Biochemist: The target is a restriction endonuclease from Gammaproteobacteria, possibly a single domain of it: MLSLEKFSIEQLEGLEDSVPEIAGFPSRFMAGKHGYETWIARLYQDVDNIIKNRIYPSASYRQNDPEDRYNVDIAGFLSQIGYQASHDKWINGHPDIYVESSRGFKWIAESKLHSDYGTLLSGFKQLCERYSSGFVGQNHGAILIITKNISIKSLMDTWKERLSNDEDYKKKKVIVDNCQMDELCFISKHEHTVTGESFTVRHLPISILCKPTDKSALARKK

The starting minibinder is: MSAEERLVRLRDLLDLARRTAAALAEEMEADPGGDDAEELEFQYDIFESLAQHLEGAMARIERAMQ

In silico complex, binder last:
Amino acid sequence: MLSLEKFSIEQLEGLEDSVPEIAGFPSRFMAGKHGYETWIARLYQDVDNIIKNRIYPSASYRQNDPEDRYNVDIAGFLSQIGYQASHDKWINGHPDIYVESSRGFKWIAESKLHSDYGTLLSGFKQLCERYSSGFVGQNHGAILIITKNISIKSLMDTWKERLSNDEDYKKKKVIVDNCQMDELCFISKHEHTVTGESFTVRHLPISILCKPTDKSALARKK
Amino acid sequence: MSAEERLVRLRDLLDLARRTAAALAEEMEADPGGDDAEELEFQYDIFESLAQHLEGAMARIERAMQ
Repeated sequence: MLSLEKFSIEQLEGLEDSVPEIAGFPSRFMAGKHGYETWIARLYQDVDNIIKNRIYPSASYRQNDPEDRYNVDIAGFLSQIGYQASHDKWINGHPDIYVESSRGFKWIAESKLHSDYGTLLSGFKQLCERYSSGFVGQNHGAILIITKNISIKSLMDTWKERLSNDEDYKKKKVIVDNCQMDELCFISKHEHTVTGESFTVRHLPISILCKPTDKSALARKK
Repeated sequence: MSAEERLVRLRDLLDLARRTAAALAEEMEADPGGDDAEELEFQYDIFESLAQHLEGAMARIERAMQ
């Protein structure tokens, strides 16, 4: 059967269950065929799965990780499943995470260990003004908000309000919408400085809050 | 399945992906203005990308065996 001179996409999809190393590969590639918005939606599914399956289960081991550890890990996990992802690609500076497709689609993200909303706003402005392009196929980005905060909803509600009320981004007609993929995320859109086209940012919390699992861990916190 | 058996399977798939891409490249050269040119180019891109992905997967398994 697989001795054919040609291999079809249907035959490749039929092998995903028996060949784990190619699981999801056909669907990721097909998303790119259907356009930038479909590629972005699939990329966010894969990002969300990485956070759920690789970051959350290791939260207890990440309590002292620097910001760059998350950048390296997320870019590495995306590369492992077939994305052209990098941490240190030069694009008018060094965005924290960069993903591109062979069809010219681009996506960038900034990560922040959350300390205060002013620092978060500076990271957002750097993403939108320095690293991003406003052109079609390149006008989506993300802010990854790494936090130990007990109330993720409160953090995200406050951040949403601060961004909506920022004087610079009000002039760029920033709007915020619910994220259909995750109720704790939100989407912002504004006019990009370079093109005047809409630039869309997904705001994602990454919780590393952990609960001690034994009493020796509790004692060491003192 | 052993790492050696996984590598044999992945090499077979890699060889098939490369042959498929080569066959598609020949079809595109034989009729560059044909009605199917865009679809052939898309399929060529899939199997070239698959080959690169398989090479990466095999390298990762080989490193883990050391």

Structural biologist: Nothing here comes from an assay; the structures and all effects on binding are computed.

Biochemist: Is binding gained or reduced with R to H at position 6, in the binder's first helix, and I to W at position 46, in its second? R6 forms a salt bridge with target E21, and I46 touches target I9 and F29.

Structural biologist: Reduced, the model predicts. W46 additionally reaches target L12 and F25, but H6 keeps only a hydrogen bond and packing with E21, and binder R9 loses its bridge there too. Poorer charge pairing may outweigh the added packing, or tryptophan may fit awkwardly.

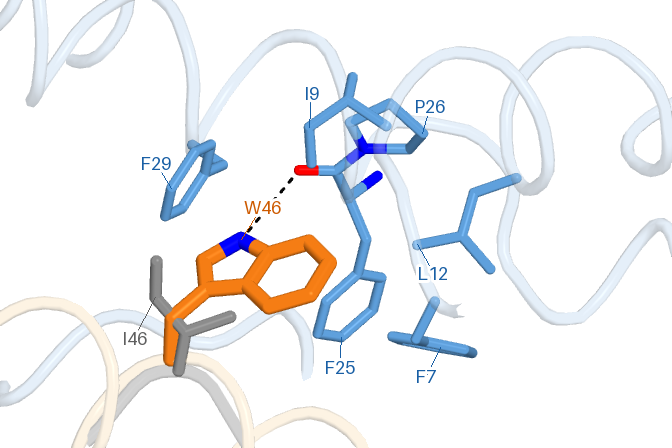
I to W at position 46 near target I9, L12, F25 and F29, with the old binder overlaid on the new pose (old side chain gray, new orange, target blue). Each close-up shows one of several predicted models, with close polar atoms joined by dashes; a bond that most other predictions lack is treated as absent in the text.

Biochemist: Tell me whether L to F at position 13 and D to E at position 45 affect binding. L13 rests on target F7 and V19, and D45 on target F29.

Structural biologist: They seem to: predicted binding weakens. F13 adds target L15 and E45 pairs with target R103, while binder R9 leaves target V19. These contacts don't readily explain the decline.

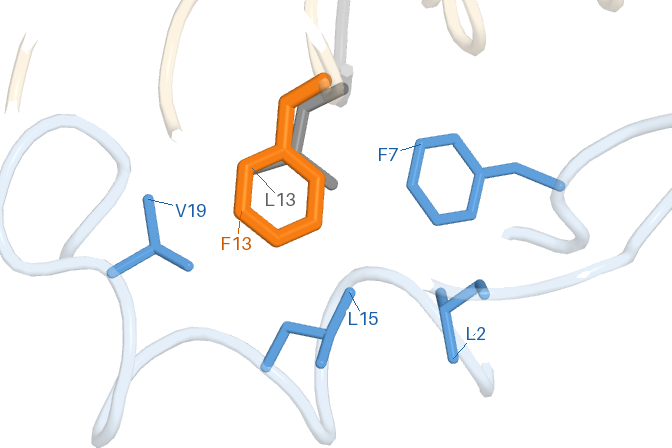
L to F at position 13, with target F7, L15 and V19.

Biochemist: Do E to A at position 39 and L to M at position 50 leave binding unchanged? E39 pairs with target K33, and L50 sits against target F7, L12 and F25.

Structural biologist: No, computed binding goes down. A39 has no lasting contact, and M50 exchanges target F7 for I22. The missing charge or methionine's flexibility could contribute.

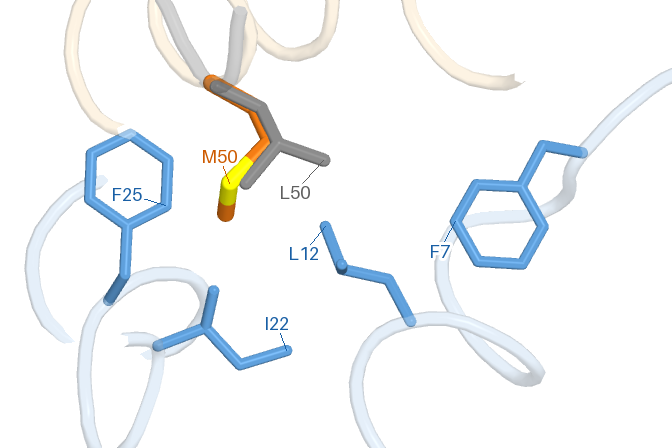
L to M at position 50, with target F7, L12, I22 and F25.

Biochemist: Take L to K at position 13, D to T at 45, L to D at 54 and A to L at 57. The old residues meet target F7 and V19, F29, I22 (faintly) and E21, respectively. Is this a weaker binder?

Structural biologist: Yes, far weaker in prediction, with no reliable placement on the target. Charges replacing leucines beside hydrophobic residues are a plausible cause.

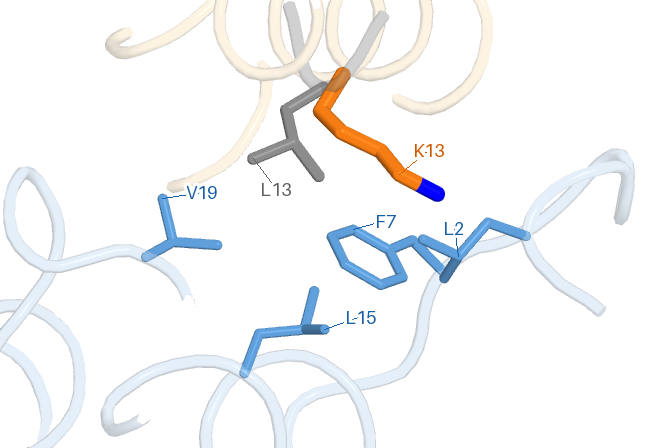
L to K at position 13, overlaid on the earlier pose near target F7, L15 and V19.

Biochemist: Evaluate L to K at position 10, D to N at 45, S to D at 49 and R to L at 60 against the working design. L10 touches target E21, D45 and S49 touch target F29, and R60 touches target Q80.

Structural biologist: It probably underperforms by a wide margin. The model finds no trustworthy pose, so I can only suspect causes, such as a carboxylate at 49 against the F29 ring.

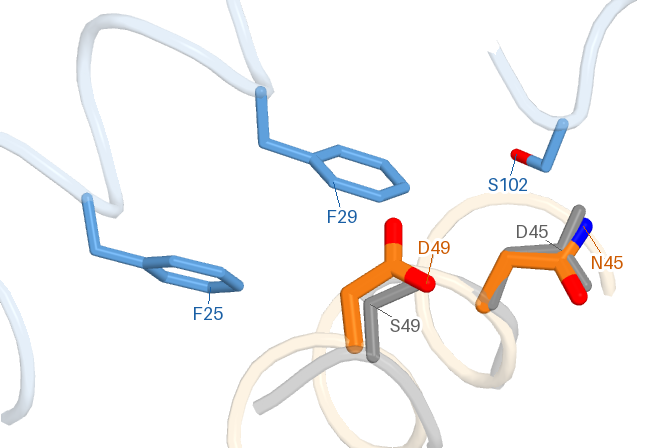
S to D at position 49 and D to N at 45, overlaid on the earlier pose near target F25, F29 and S102.

Biochemist: Is binding gained or reduced with L to Y at position 24 and G to R at 56? L24 lies against target K6, while G56 has no steady partner.

Structural biologist: Gained, by prediction, and this becomes the working design. Y24 still meets K6, and R56 grazes target G82. A ring may suit the lysine better, and replacing glycine may stabilize the second helix, but the two effects aren't separated.

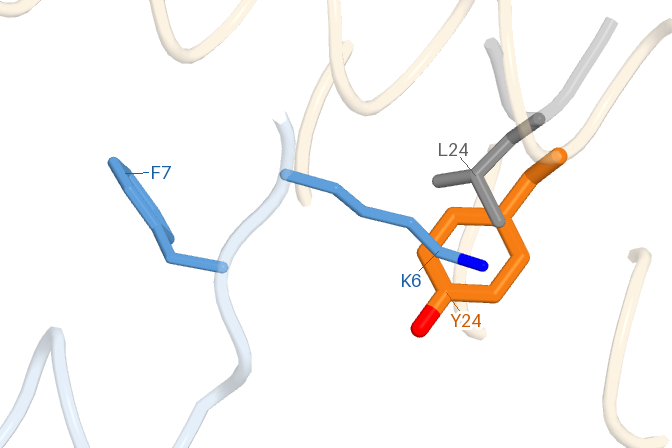
L to Y at position 24, with target K6 and F7.

Biochemist: Do T to Q at position 20 and F to E at 42 affect binding? T20 touches target K6 and hydrogen-bonds to the target F7 backbone. F42 covers target F29, M30, K33 and R103.

Structural biologist: They seem to: modelled binding weakens sharply. Q20 packs without that hydrogen bond, E42 retains only K33, and binder E39 loses its bridge to K33. Even with basic neighbors, glutamate probably cannot replace the ring's broad nonpolar surface.

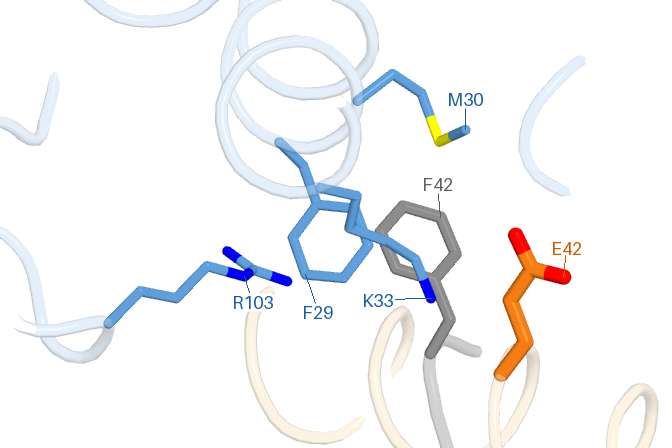
F to E at position 42, with target F29, M30, K33 and R103.

Biochemist: Do R to K at position 6 and R to S at 60 leave binding unchanged? The arginines engage target E21 and Q80, respectively.

Structural biologist: No, it is expected to fall. K6 hardly reaches E21, and S60 loses contact. Positive charge alone seems insufficient at 6, where arginine's length and forked tip may matter.

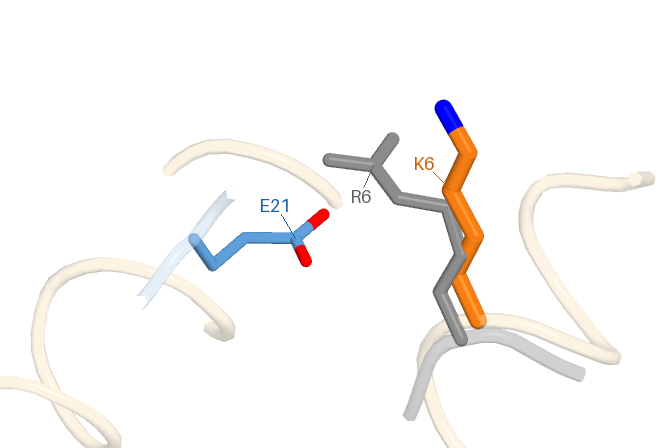
R to K at position 6, with target E21.

Biochemist: Do R to T at position 19 and R to K at 60 make a weaker binder? R19 hydrogen-bonds to the target L4 backbone, and R60 leans on target Q80.

Structural biologist: Yes, weaker in the model. T19 only brushes target E5, and K60 scarcely meets Q80. Both replacements probably lack the reach.

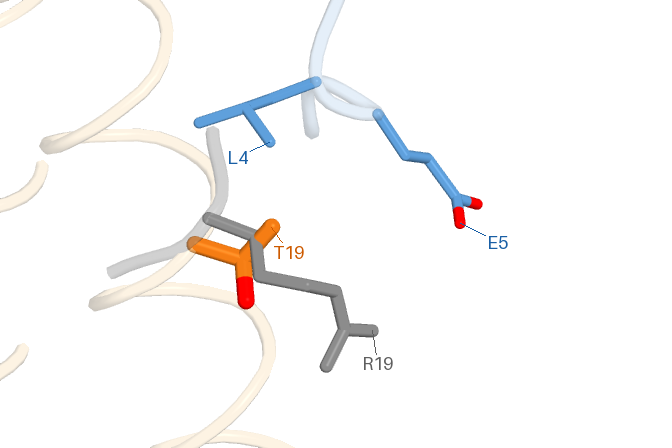
R to T at position 19, with target L4 and E5.

Biochemist: How does a variant with E to K at position 27 and E to D at 39 compare? The glutamates form salt bridges with target K6 and K33, respectively.

Structural biologist: It probably matches the working design, which stays. Neither new residue holds a contact, although binder S49 gains target F25 and R60 hydrogen-bonds to the target Q80 backbone. The bridges may be worth little, perhaps because water competes for them, or those gains may compensate.

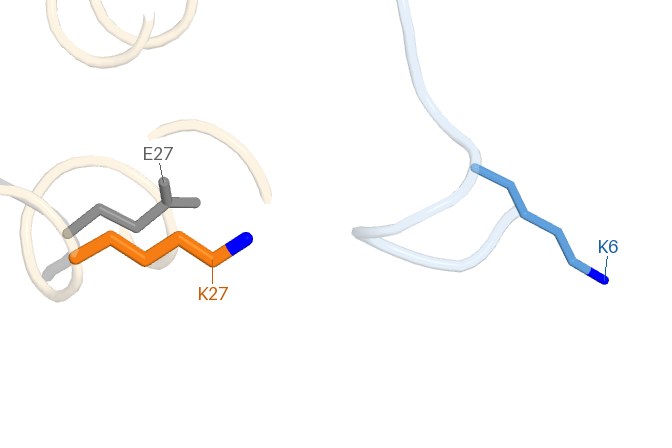
E to K at position 27, with target K6.

Biochemist: Is binding gained or reduced with D to Q at position 12, D to A at 45, L to F at 54 and I to V at 61? D12 touches target M1 and D45 target F29; L54 and I61 skim target I22 and E21, respectively.

Structural biologist: Greatly reduced, in prediction. Q12, A45 and V61 hold no contacts, while F54 presses on E21 and I22. The binder shifts, and its R6 loses the bridge to E21. The larger ring may push it out of place.

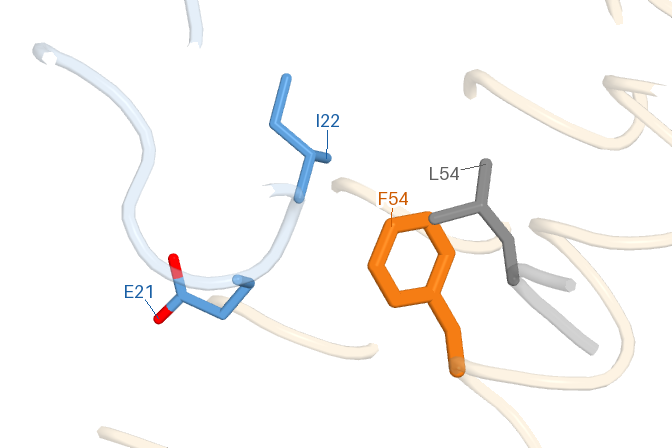
L to F at position 54, with target E21 and I22.

Biochemist: Tell me whether A to Q at position 23, D to E at 45, I to A at 46 and L to F at 50 affect binding. A23 touches target K6, D45 and I46 target F29, and L50 target F7, L12 and F25.

Structural biologist: They seem to: predicted binding improves, and all four are carried forward. Q23 grazes target E5 and K6, E45 pairs with target R103, A46 meets target I9 and F29, and F50 meets target L12, I22 and F25. Binder Y24 also gains a backbone hydrogen bond with target F7. The helices may seat better, though no one mutation can be credited.

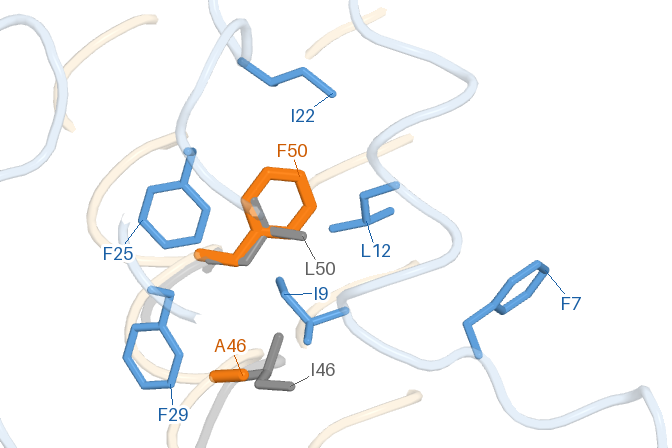
L to F at position 50 and I to A at 46, with target I9, L12, I22, F25 and F29.

Biochemist: Does reverting two of those, E to D at position 45 and F to L at 50, leave binding unchanged? E45 has target R103, and F50 has target L12, I22 and F25.

Structural biologist: Yes, about unchanged as computed, so the working design keeps E45 and F50. D45 touches target F29 and S102, and L50 only F25. Unless the reversions offset each other, the previous gain probably owes more to positions 23 and 46.

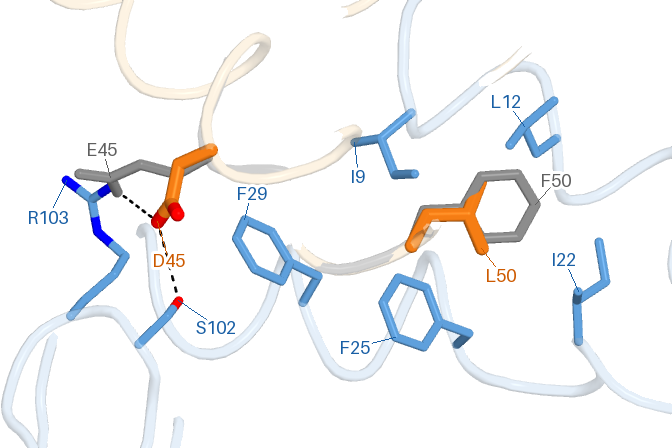
F to L at position 50 and E to D at 45, with target F25, F29, S102 and R103.

Biochemist: Consider Y to H at position 24, F to Y at 42, Q to H at 43 and E to Q at 45. Y24 holds target K6 and F7; F42, target F29, M30, K33 and R103; Q43, target S8, I9 and E10; and E45, target R103. Is this a weaker binder?

Structural biologist: Yes, much weaker by prediction. H24 and H43 barely reach target K6 and K33, respectively. Y42 hydrogen-bonds to the target backbone at F29 and K33 but leaves M30, and Q45 bonds to target S102. The new bonds apparently don't repay the lost hold around target F7 to E10.

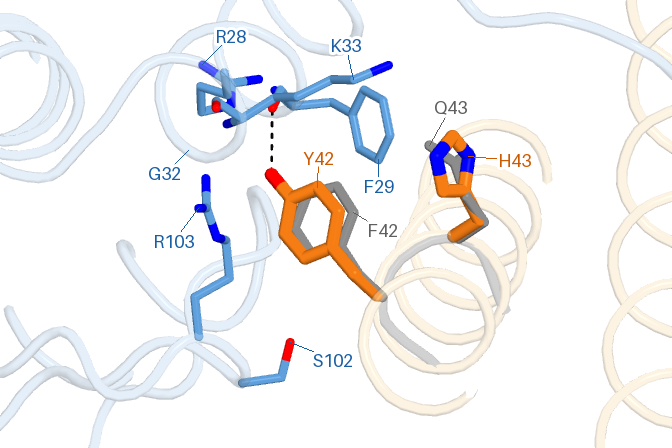
F to Y at position 42 and Q to H at 43 near target F29, G32 and K33, with the old binder overlaid on the new pose.

Biochemist: Evaluate Y to K at position 24 and F to G at 47. Y24 lies on target K6 and F7, and F47 on target F7, S8, I9 and L12.

Structural biologist: This probably underperforms the working design. K24 brings a like charge near target K6, and G47 hardly touches F7. Repulsion and lost hydrophobic packing could both hurt.

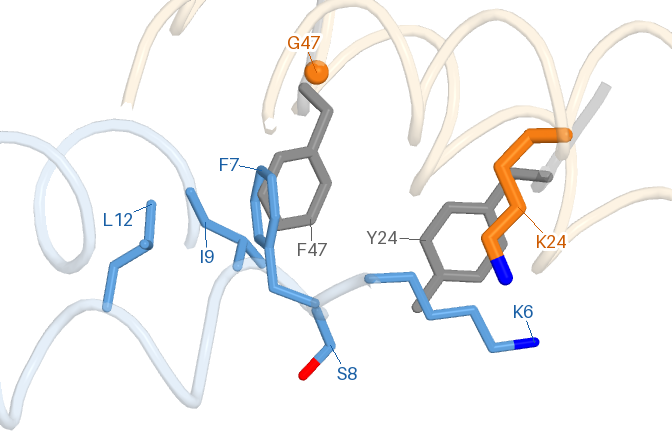
F to G at position 47 and Y to K at 24, with target K6, F7, I9 and L12.

Biochemist: Is binding gained or reduced with Y to E at position 24, E to S at 27, F to V at 47 and L to V at 54? Y24 and F47 have those same partners, E27 pairs with target K6, and L54 skims target I22.

Structural biologist: Predicted to be reduced. S27 loses contact, and E24, V47 and V54 only graze target K6, F7 and I22, respectively. Neither charge at 24 seems to replace the ring, and valine is probably too small at 47.

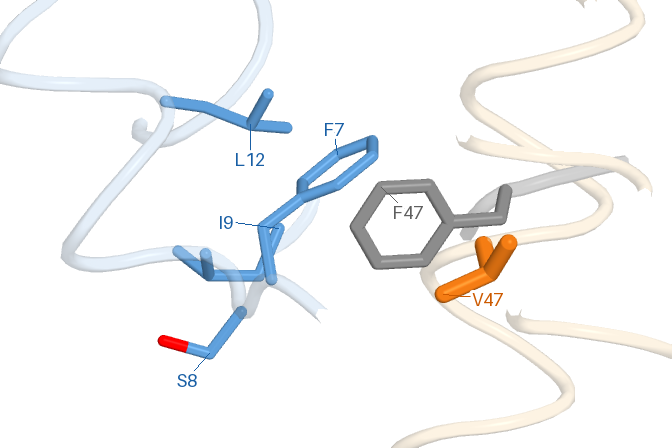
F to V at position 47, with target F7, S8, I9 and L12.

Biochemist: Do E to D at position 45 and A to F at 46 affect binding? E45 pairs with target R103, and A46 touches target I9 and F29.

Structural biologist: They seem to: modelled binding improves, and both enter the working design. D45 returns to F29, while F46 spreads across target I9, L12, F25, P26 and F29. Filling that hydrophobic patch is the likely reason, though it isn't isolated. Tryptophan reached similar residues in a poorer variant, but that also lacked binder R6.

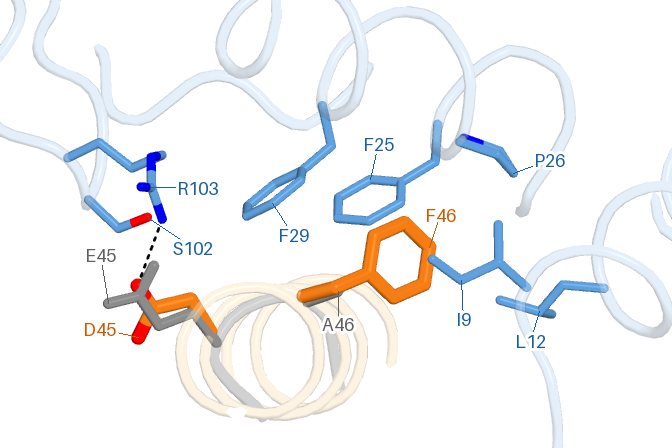
A to F at position 46 and E to D at 45, with target I9, L12, F25, P26, F29 and R103.

Biochemist: Do R to K at position 6 and L to P at 13 leave binding unchanged? R6 pairs with target E21, and L13 rests on target F7.

Structural biologist: No, predicted binding drops steeply. K6 again barely reaches E21, and P13 loses contact. Proline lacks a backbone NH and probably distorts the first helix.

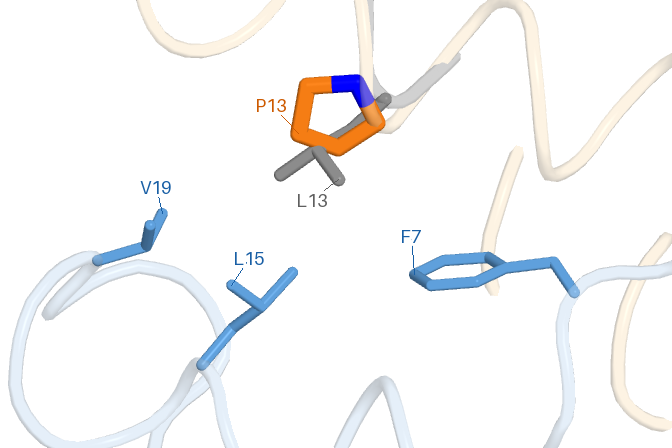
L to P at position 13, with target F7, L15 and V19.

Biochemist: Which design is best overall?

Structural biologist: The one carrying Q23, Y24, F46, F50 and R56, with D45 restored. It has a confidently modelled interface and is predicted to bind far better than the start: MSAEERLVRLRDLLDLARRTAAQYAEEMEADPGGDDAEELEFQYDFFESFAQHLERAMARIERAMQ

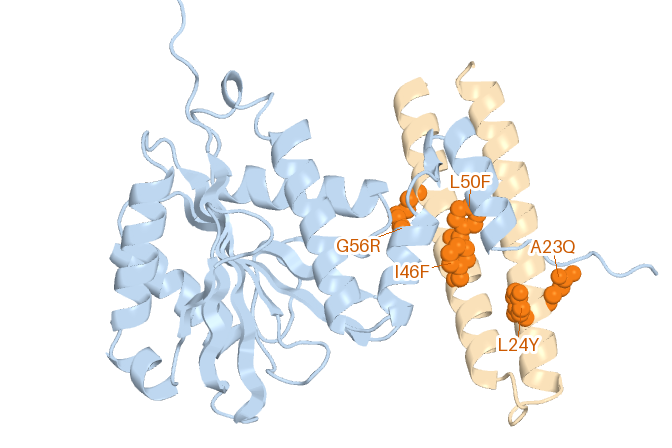
The final complex, with the target pale blue, the binder pale orange and side chains that differ from the start as orange spheres.

Biochemist: What does this target want from a binder?

Structural biologist: The predictions favor a hydrophobic face on the second helix, with phenylalanines at 42, 46 and 47 and phenylalanine or leucine at 50, covering target F7, I9, L12, F25 and F29. On the first helix, they favor L13, T20 and Y24 along target K6 and F7, and arginines at 6 and 9 pairing with target E21. Arginine also seems preferred at 60, beside target Q80. The salt bridges from 27, 39 and 45 look more negotiable.

Most mutations came in groups, so the warnings are inferences: avoid charges on the hydrophobic face, small residues at 47, a bulky ring at 54, proline in the first helix, and substitutes for R6, even lysine.